Side-chain swaps in a minibinder against a bacterial DUF1150 family protein

Target, a bacterial DUF1150 family protein or one domain of it: MNYKLPFGQSEIGNIVYVKAVAIADLPDAIQDEARAQADGADTLYAVHREDGEQLALVVDRDLAYALARQNDFSPVSIH

Starting design: SRRLAKILLRLYLQNKSLLMSLGVSEKEIVDMFLEGKEKGPKVFLKKLYSIYEEAKKRVPEDSTHGRMIKNFLNNYDEMWKIVEEVEKEEAQN

Predicted starting complex, target first:
């Protein structure tokens, strides 16, 4: 018996996660500029695939979600 | 300028992980950033374009990285125009 799952395998395989990253872990030349643009915040946001591969590292969370969508990734709503 | 510096930092942060996965060292990427601070974000864009045009020959198009490369290359001209608009606006002051 074969049938399709309600969401399709491509949607399941396109899940990405947004993870906070400390600015202090960046090269010195980048830290100063990142802090200035983040209004002194200490955190950036990394976009990861479910297998842990990092796709992007950005200054704000909304940008992380926008980049995921631009690359045809589907965020999964977790209840 | 502040707006050009924001564009440059965004280019660095968006592309660092992919560049490193393609074999570009962190030092090289930082050097690209520093050159962009001196000469403007278009220098960074040109380097990204050159690296990604070469990489698309050896990265599967339907892979995660292949899609990111394709997205950048398809949007390169638009990003170039955005930088030009910011440069023009700042030159008017």
């Amino acid at each position: 018996m074969n049938y399709k799952l309600p969401f399709g395998q491509s949607e399941i395989g396109n899940i990405v996660y947004v993870k906070a990253v400390a600015i202090a872990d960046l090269p010195d030349a980048i830290q100063d500029e990142a802090r200035a643009q983040a209004d002194g915040a200490d955190t950036l946001y990394a976009v990861h695939r479910e297998d842990g591969e990092q796709l992007a590292l950005v200054v704000d969370r909304d940008l992380a979600y926008a980049l995921a969508r631009q690359n045809d990734f589907s965020p999964v709503s977790i209840h | 300028s502040r707006r050009l510096a924001k564009i440059l930092l965004r280019l660095y942060l968006q592309n660092k992980s992919l560049l490193m996965s393609l074999g570009v060292s962190e030092k090289e990427i930082v050097d690209m950033f520093l050159e962009g601070k001196e000469k403007g974000p278009k220098v960074f864009l040109k380097k990204l374009y050159s690296i990604y045009e070469e990489a698309k020959k050896r990265v599967p198009e339907d892979s995660t990285h292949g899609r990111m490369i394709k997205n950048f290359l398809n949007n390169y001209d638009e990003m170039w125009k955005i930088v030009e608009e910011v440069e023009k606006e700042e030159a008017q002051n």

Every structure and outcome described here was computed, and none has been confirmed by experiment.

1. Modeling suggested that, upon Leu13Arg, the binder lost much of its affinity for the target. Leu13, in binder helix 1, had packed against the target's strand residues Leu44, Leu57 and Val58, and had formed a backbone-to-backbone hydrogen bond with Leu57. With arginine, the complex could not be modeled reliably. A charged group was probably too costly to bury among these hydrocarbon side chains.

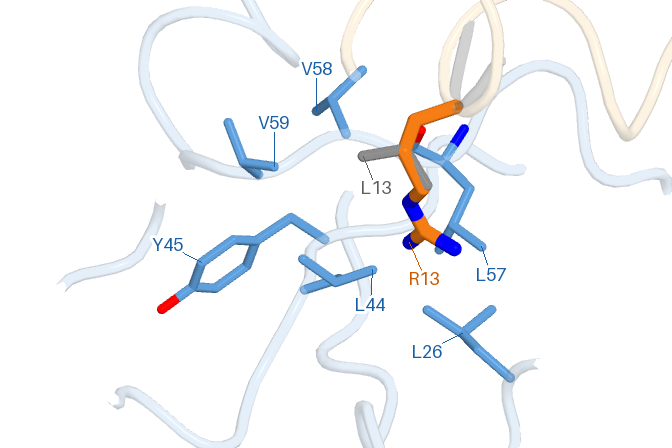
Leu13Arg laid onto the earlier pose near target Leu44, Leu57 and Val58, with the old side chain in gray, the new one in orange and target residues in blue. In every panel, a dashed line is a polar contact in that particular model; the text counts only contacts that most of the models share.

2. The binder with Lys16Glu was predicted to be comparable to the running best, and the swap was not kept. Lys16, in helix 1, had only grazed the target's loop residues Leu26 and Pro27, and glutamate made no lasting contact. The pose shifted, bringing binder Arg10 onto target Leu57 and binder Met68 onto target Asp51. Tolerance of a charge reversal suggested a peripheral position.

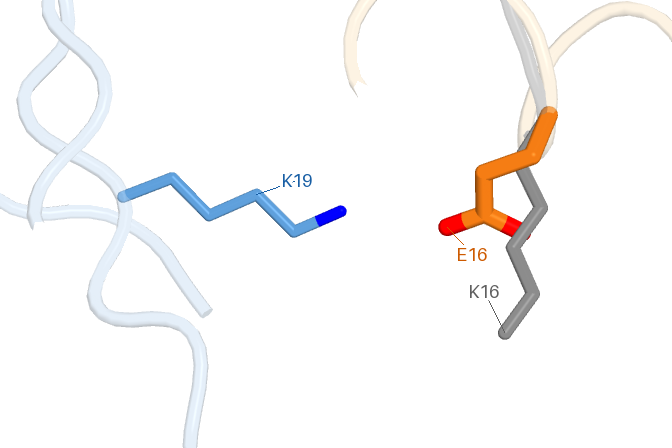
Lys16Glu and target Lys19, with the old binder laid onto the new pose.

3. Ser17Asn was computed to enhance affinity, and this variant became the running best. Serine, in helix 1, had scarcely reached target Gln54 and Leu55, where a loop runs into a strand, whereas asparagine packed against both. Binder Met68 also gained contact with target Phe73. The longer side chain probably filled a gap while remaining polar enough for a partly exposed site.

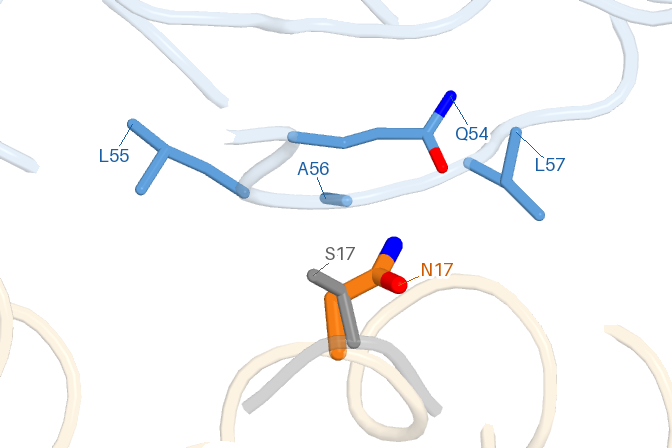
Ser17Asn beside target Gln54, Leu55, Ala56 and Leu57.

4. Upon Glu26Lys+Leu34Ala, both in helix 2, the modeled affinity fell sharply. Lysine packed on target Pro27 as glutamate had, while alanine gave up the leucine's faint contact with target Ala29. The pose moved, so that binder Tyr12 met target Pro27 and binder Gln14 exchanged target Leu67 for Gln54. Binder Leu13 lost both its packing on target Leu44 and its backbone bond to Leu57. This displacement of helix 1 may have caused the loss, but neither swap could be singled out.

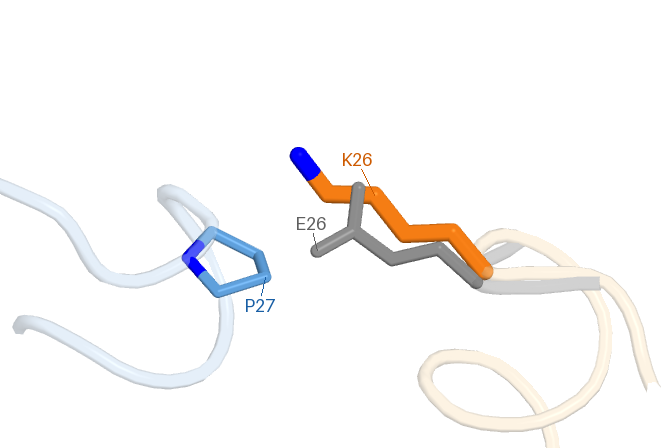
Glu26Lys and target Pro27, with the old binder laid onto the new pose.

5. The variant with Ala5Val+Lys6Pro was predicted to bind more weakly than the running best. Near the start of helix 1, valine packed on target Glu33, which alanine had only brushed, and proline kept the lysine's contact with target Gln37. Binder Thr64 gained packing on target Arg49, but binder Met68 left target Phe73. Proline lacks the amide hydrogen used in helical bonding and may have strained the helix, although its effect was not separated from that of valine.

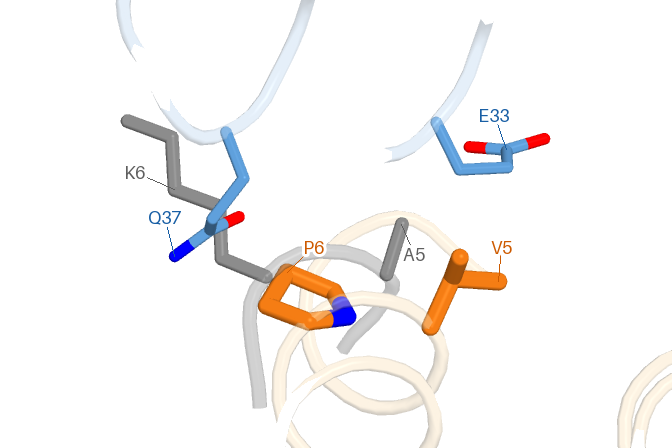
Ala5Val+Lys6Pro beside target Glu33 and Gln37.

6. Tyr12Met was computed to reduce affinity greatly. Both side chains packed from helix 1 onto Ile30 in a target helix, but with methionine the pose changed. Binder Leu9 lost target Glu33, and binder Leu13 lost target Leu44 and its backbone bond to Leu57, while binder Gln14 picked up target Gln54. The rigid aromatic ring may have held helix 1 in place in a way that a flexible chain could not.

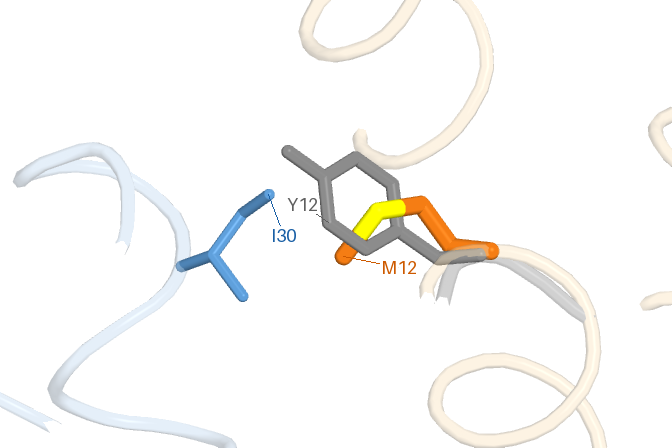
Tyr12Met and target Ile30, with the old binder laid onto the new pose.

7. Modeling suggested that, upon Thr64Ile, the binder retained its affinity, and the running best was unchanged. Thr64, in helix 4, had hydrogen-bonded to target Arg49 and packed on target Leu55 and Phe73. Isoleucine, similarly branched but without a hydroxyl, packed on all of these. The added nonpolar contact apparently offset the lost hydrogen bond.

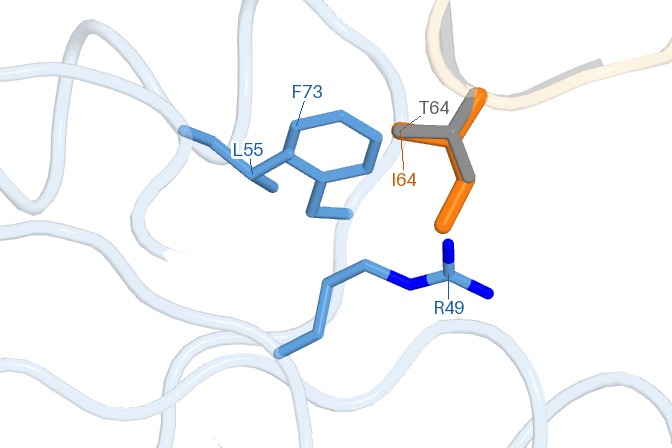
Thr64Ile among target Arg49, Leu55 and Phe73.

8. The binder with Thr64Phe+Met68Asn was predicted to be far weaker than the running best. Phenylalanine packed on target Glu53 and Leu55, giving up the threonine's contacts with Arg49 and Phe73. Met68, a turn along helix 4, had covered target Leu55, Asn71 and Phe73, whereas asparagine met target Pro6 in a shifted pose. Helix 1 was also disturbed, as binder Leu13, Gln14 and Asn17 lost their respective backbone bond to target Leu57 and packing on Leu67 and Leu55. Either the bulky ring or the short polar amide could have spoiled the fit to this largely hydrophobic patch.

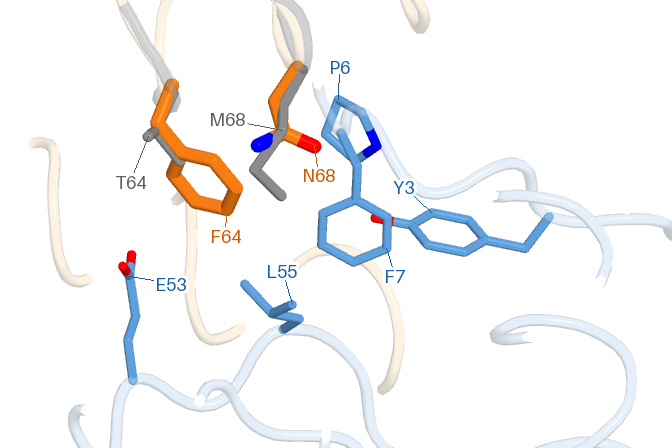
Thr64Phe+Met68Asn near target Pro6, Glu53 and Leu55, with the old binder laid onto the new pose.

9. Leu13Lys+Glu26Ser was computed to reduce affinity severely. Binder Leu13 had packed on target Leu44 and Leu57, and binder Glu26 on target Pro27, but the variant yielded no dependable arrangement of the chains. The resemblance to Leu13Arg pointed to a charge at position 13 as the likely cause, although a contribution from serine could not be excluded.

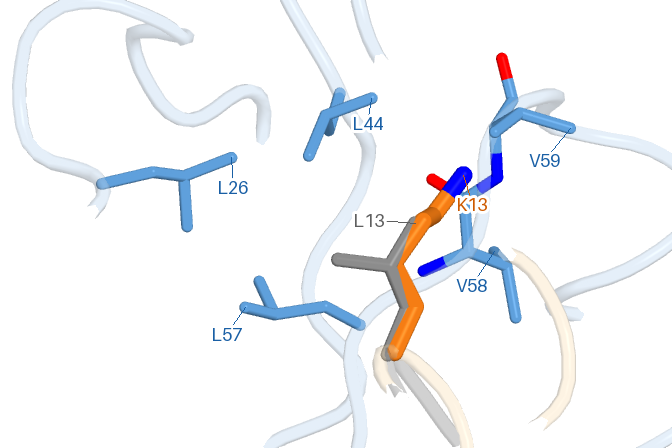
Leu13Lys laid onto the earlier pose near target Leu44, Leu57 and Val58.

10. Upon Leu9Ile, the binder lost much of its modeled affinity. Leu9, in helix 1, had lain against Glu33, Ala34 and Gln37 of a target helix, and isoleucine kept Glu33 and Ala34 but not Gln37. The pose shifted, binder Leu13 lost target Leu44 and the backbone bond to Leu57, and binder Gln14 left target Leu67. Isoleucine branches closer to the backbone than leucine, which in this particular design may have been enough to unseat the helix.

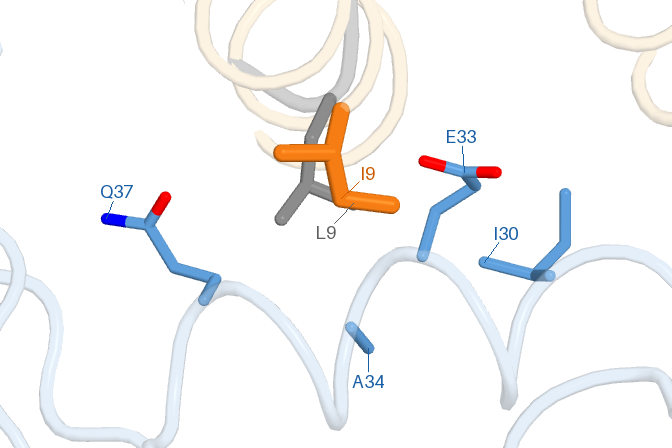
Leu9Ile near target Ile30, Glu33, Ala34 and Gln37, with the old binder laid onto the new pose.

11. The variant with Leu13Phe was predicted to bind far more weakly than the running best. The ring kept the leucine's contacts with target Leu44 and Leu57 and also reached Leu26 and Ile30, but the backbone bond to Leu57 disappeared. Binder Gln14 left target Leu67, and binder Asn17 and Thr64 both left target Leu55. Taken with the charged variants, this suggested that the site required leucine's size and shape as well as its hydrophobicity.

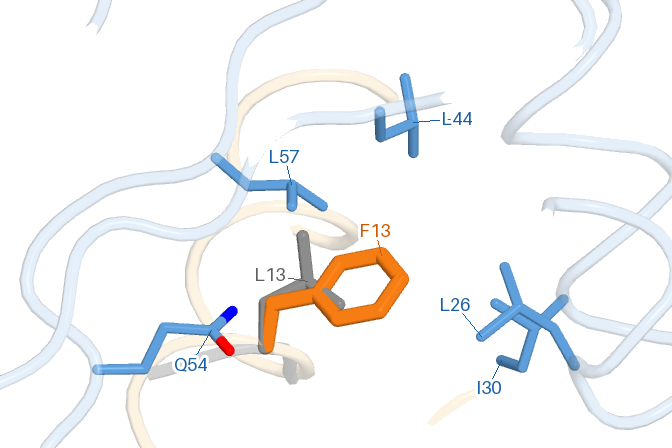
Leu13Phe among target Leu26, Ile30, Leu44 and Leu57, with the old binder laid onto the new pose.

12. Asp62Leu+Thr64Ile was computed to enhance affinity, and both swaps were carried forward in the new running best. Isoleucine again replaced the threonine's hydrogen bond to target Arg49 with packing, and stayed on target Leu55 and Phe73. Position 62, in the binder loop before helix 4, made no persistent target contact as either aspartate or leucine. Because Thr64Ile alone had been neutral, the gain appeared to depend on Asp62Leu, at least alongside Ile64. The contacts did not explain why.

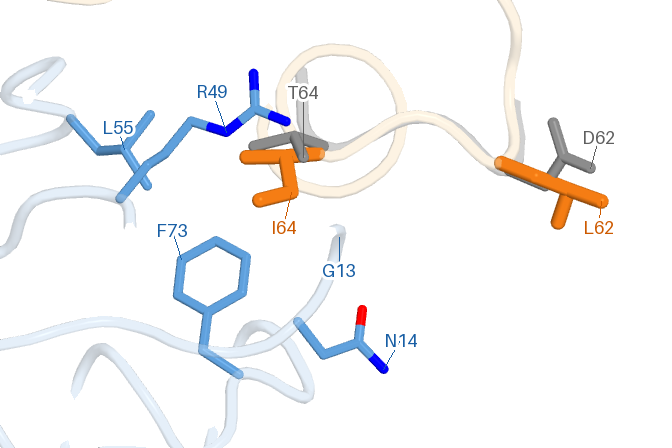
Asp62Leu+Thr64Ile with target Gly13, Asn14, Arg49, Leu55 and Phe73.

13. Modeling suggested that, upon Gln14Met, the binder's affinity dropped steeply. Gln14, in helix 1, had packed on Leu67 in a target helix. Methionine only skimmed that residue and the target strand from Leu55 to Val58. Trading a settled contact for glancing ones may have mattered, but it hardly accounted for so large a loss.

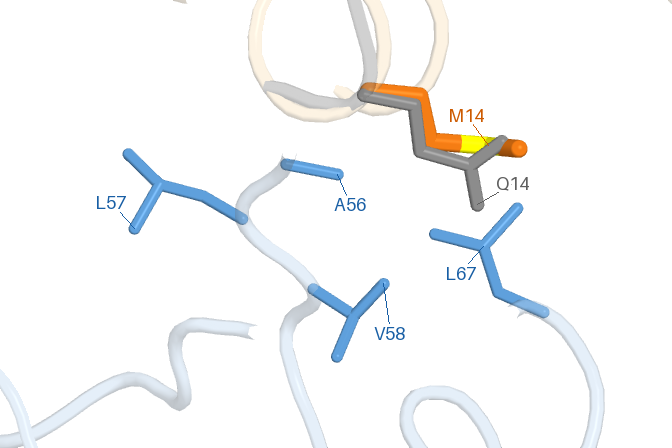
Gln14Met near target Ala56, Leu57, Val58 and Leu67.

14. The binder with Lys6Arg+Leu9Ile was predicted to be on a par with the running best, and was not retained. Arginine packed on target Gln37 as lysine had. Isoleucine kept target Glu33 and Gln37 but not Ala34, and binder Ala5 lost its backbone hydrogen bond to Gln37. Unlike in variant 10, binder Leu13 kept its contacts. The cost of Ile9 thus seemed to depend on context, which here differed both in Arg6 and in the inherited Leu62 and Ile64.

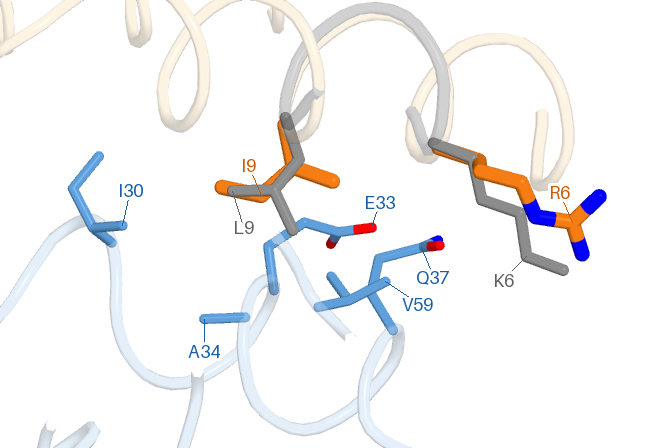
Lys6Arg+Leu9Ile near target Ile30, Glu33, Ala34 and Gln37.

15. Gln14Phe+Asn71Leu was computed to reduce affinity. In a shifted pose, phenylalanine exchanged the glutamine's contact with target Leu67 for packing on Ala56 and Phe73 and a backbone-to-backbone hydrogen bond with Leu57. Binder Asn71, in helix 4, had lightly touched target Gln70 and Asn71, whereas leucine packed on target Phe73, Ser74 and Pro75. The swaps were not tested apart, but as with Gln14Met, a nonpolar residue at position 14 coincided with poorer packing on target Leu67.

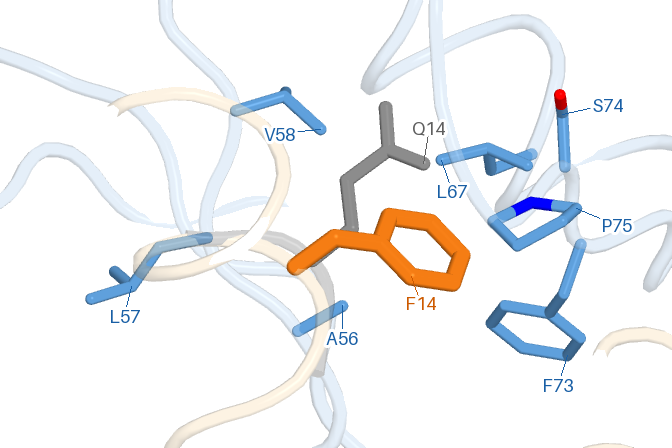
Gln14Phe near target Ala56, Leu57, Leu67 and Phe73.

16. Upon Leu9Ile+Ser21Lys, the modeled affinity was essentially unchanged, and the running best stood. Ser21, further along helix 1, had hardly reached the target's loop residue Glu53, while lysine packed on it and formed a salt bridge. Isoleucine behaved as in variant 14, losing target Ala34, and binder Ala5 again lost its bond to target Gln37. The salt bridge may have offset a cost of isoleucine, or both swaps may have mattered little in this background.

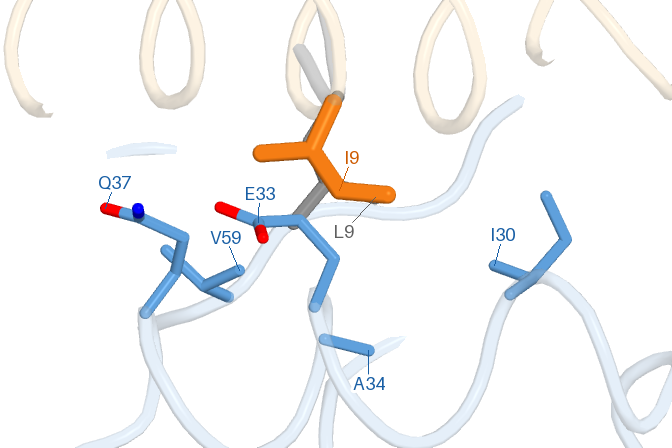
Leu9Ile near target Ile30, Glu33, Ala34 and Gln37.

17. The variant with Leu18Trp was predicted to be much weaker than the running best. Leu18, in helix 1, had made only marginal contact with target Leu55. Tryptophan packed on that residue and hydrogen-bonded to its backbone, but binder Met68 lost both target Leu55 and Phe73. The large ring probably crowded helix 4 away from a patch worth more than the new bond.

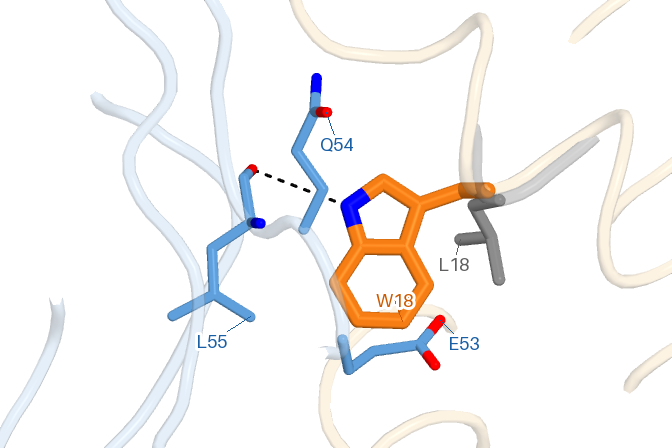
Leu18Trp near target Glu53, Gln54 and Leu55, with the old binder laid onto the new pose.

The best design overall was variant 12, which carried Ser17Asn+Asp62Leu+Thr64Ile. It had a confidently modeled interface and was predicted to bind far better than the starting design.

Final design: SRRLAKILLRLYLQNKNLLMSLGVSEKEIVDMFLEGKEKGPKVFLKKLYSIYEEAKKRVPELSIHGRMIKNFLNNYDEMWKIVEEVEKEEAQN

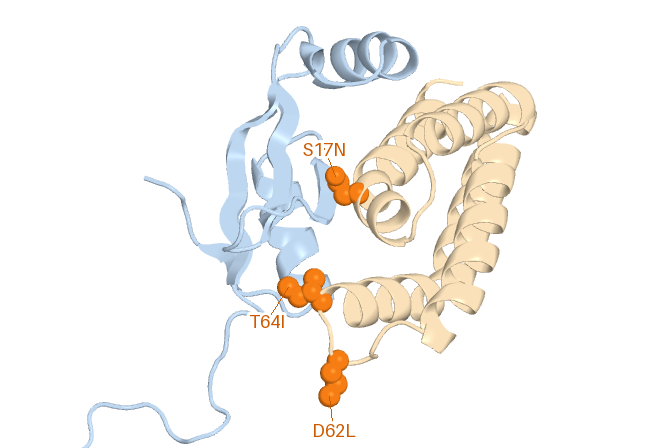
The final complex, with the target in pale blue, the binder in pale orange and the side chains that differ from the start as orange spheres.

The predictions favored a binder anchored by helix 1, with leucine at position 13 packed on target Leu44 and Leu57 and bonded to the Leu57 backbone. Around it, they favored the aromatic Tyr12 on target Ile30, glutamine at 14 on target Leu67, and asparagine over serine at 17 on target Gln54 and Leu55. Leucine was the safer choice at position 9, against target Glu33, Ala34 and Gln37, since isoleucine was tolerated only in some contexts. On helix 4, they favored moderately sized side chains, Ile64 and Met68, over target Leu55 and Phe73, with Leu62 in the preceding loop helping for reasons that remained unclear. The final model also placed binder Glu26, Val30, Phe33 and Leu34 against the target surface from Pro27 to Glu33, and hydrogen-bonded binder His65 and Arg67 to target Glu53 and Asn14, respectively, though none of these binder residues was varied alone.

The predictions disfavored a positive charge or an aromatic ring at binder position 13, methionine at 12 or 14, and tryptophan at 18. Pairs that put proline into helix 1, altered positions 26 and 34, made 14 and 71 nonpolar, or combined a bulky residue at 64 with a polar one at 68 also fared poorly. In these models, a new contact seldom paid when it came at the expense of the backbone bond between binder Leu13 and target Leu57, or of the packing on target Leu55, Leu67 and Phe73.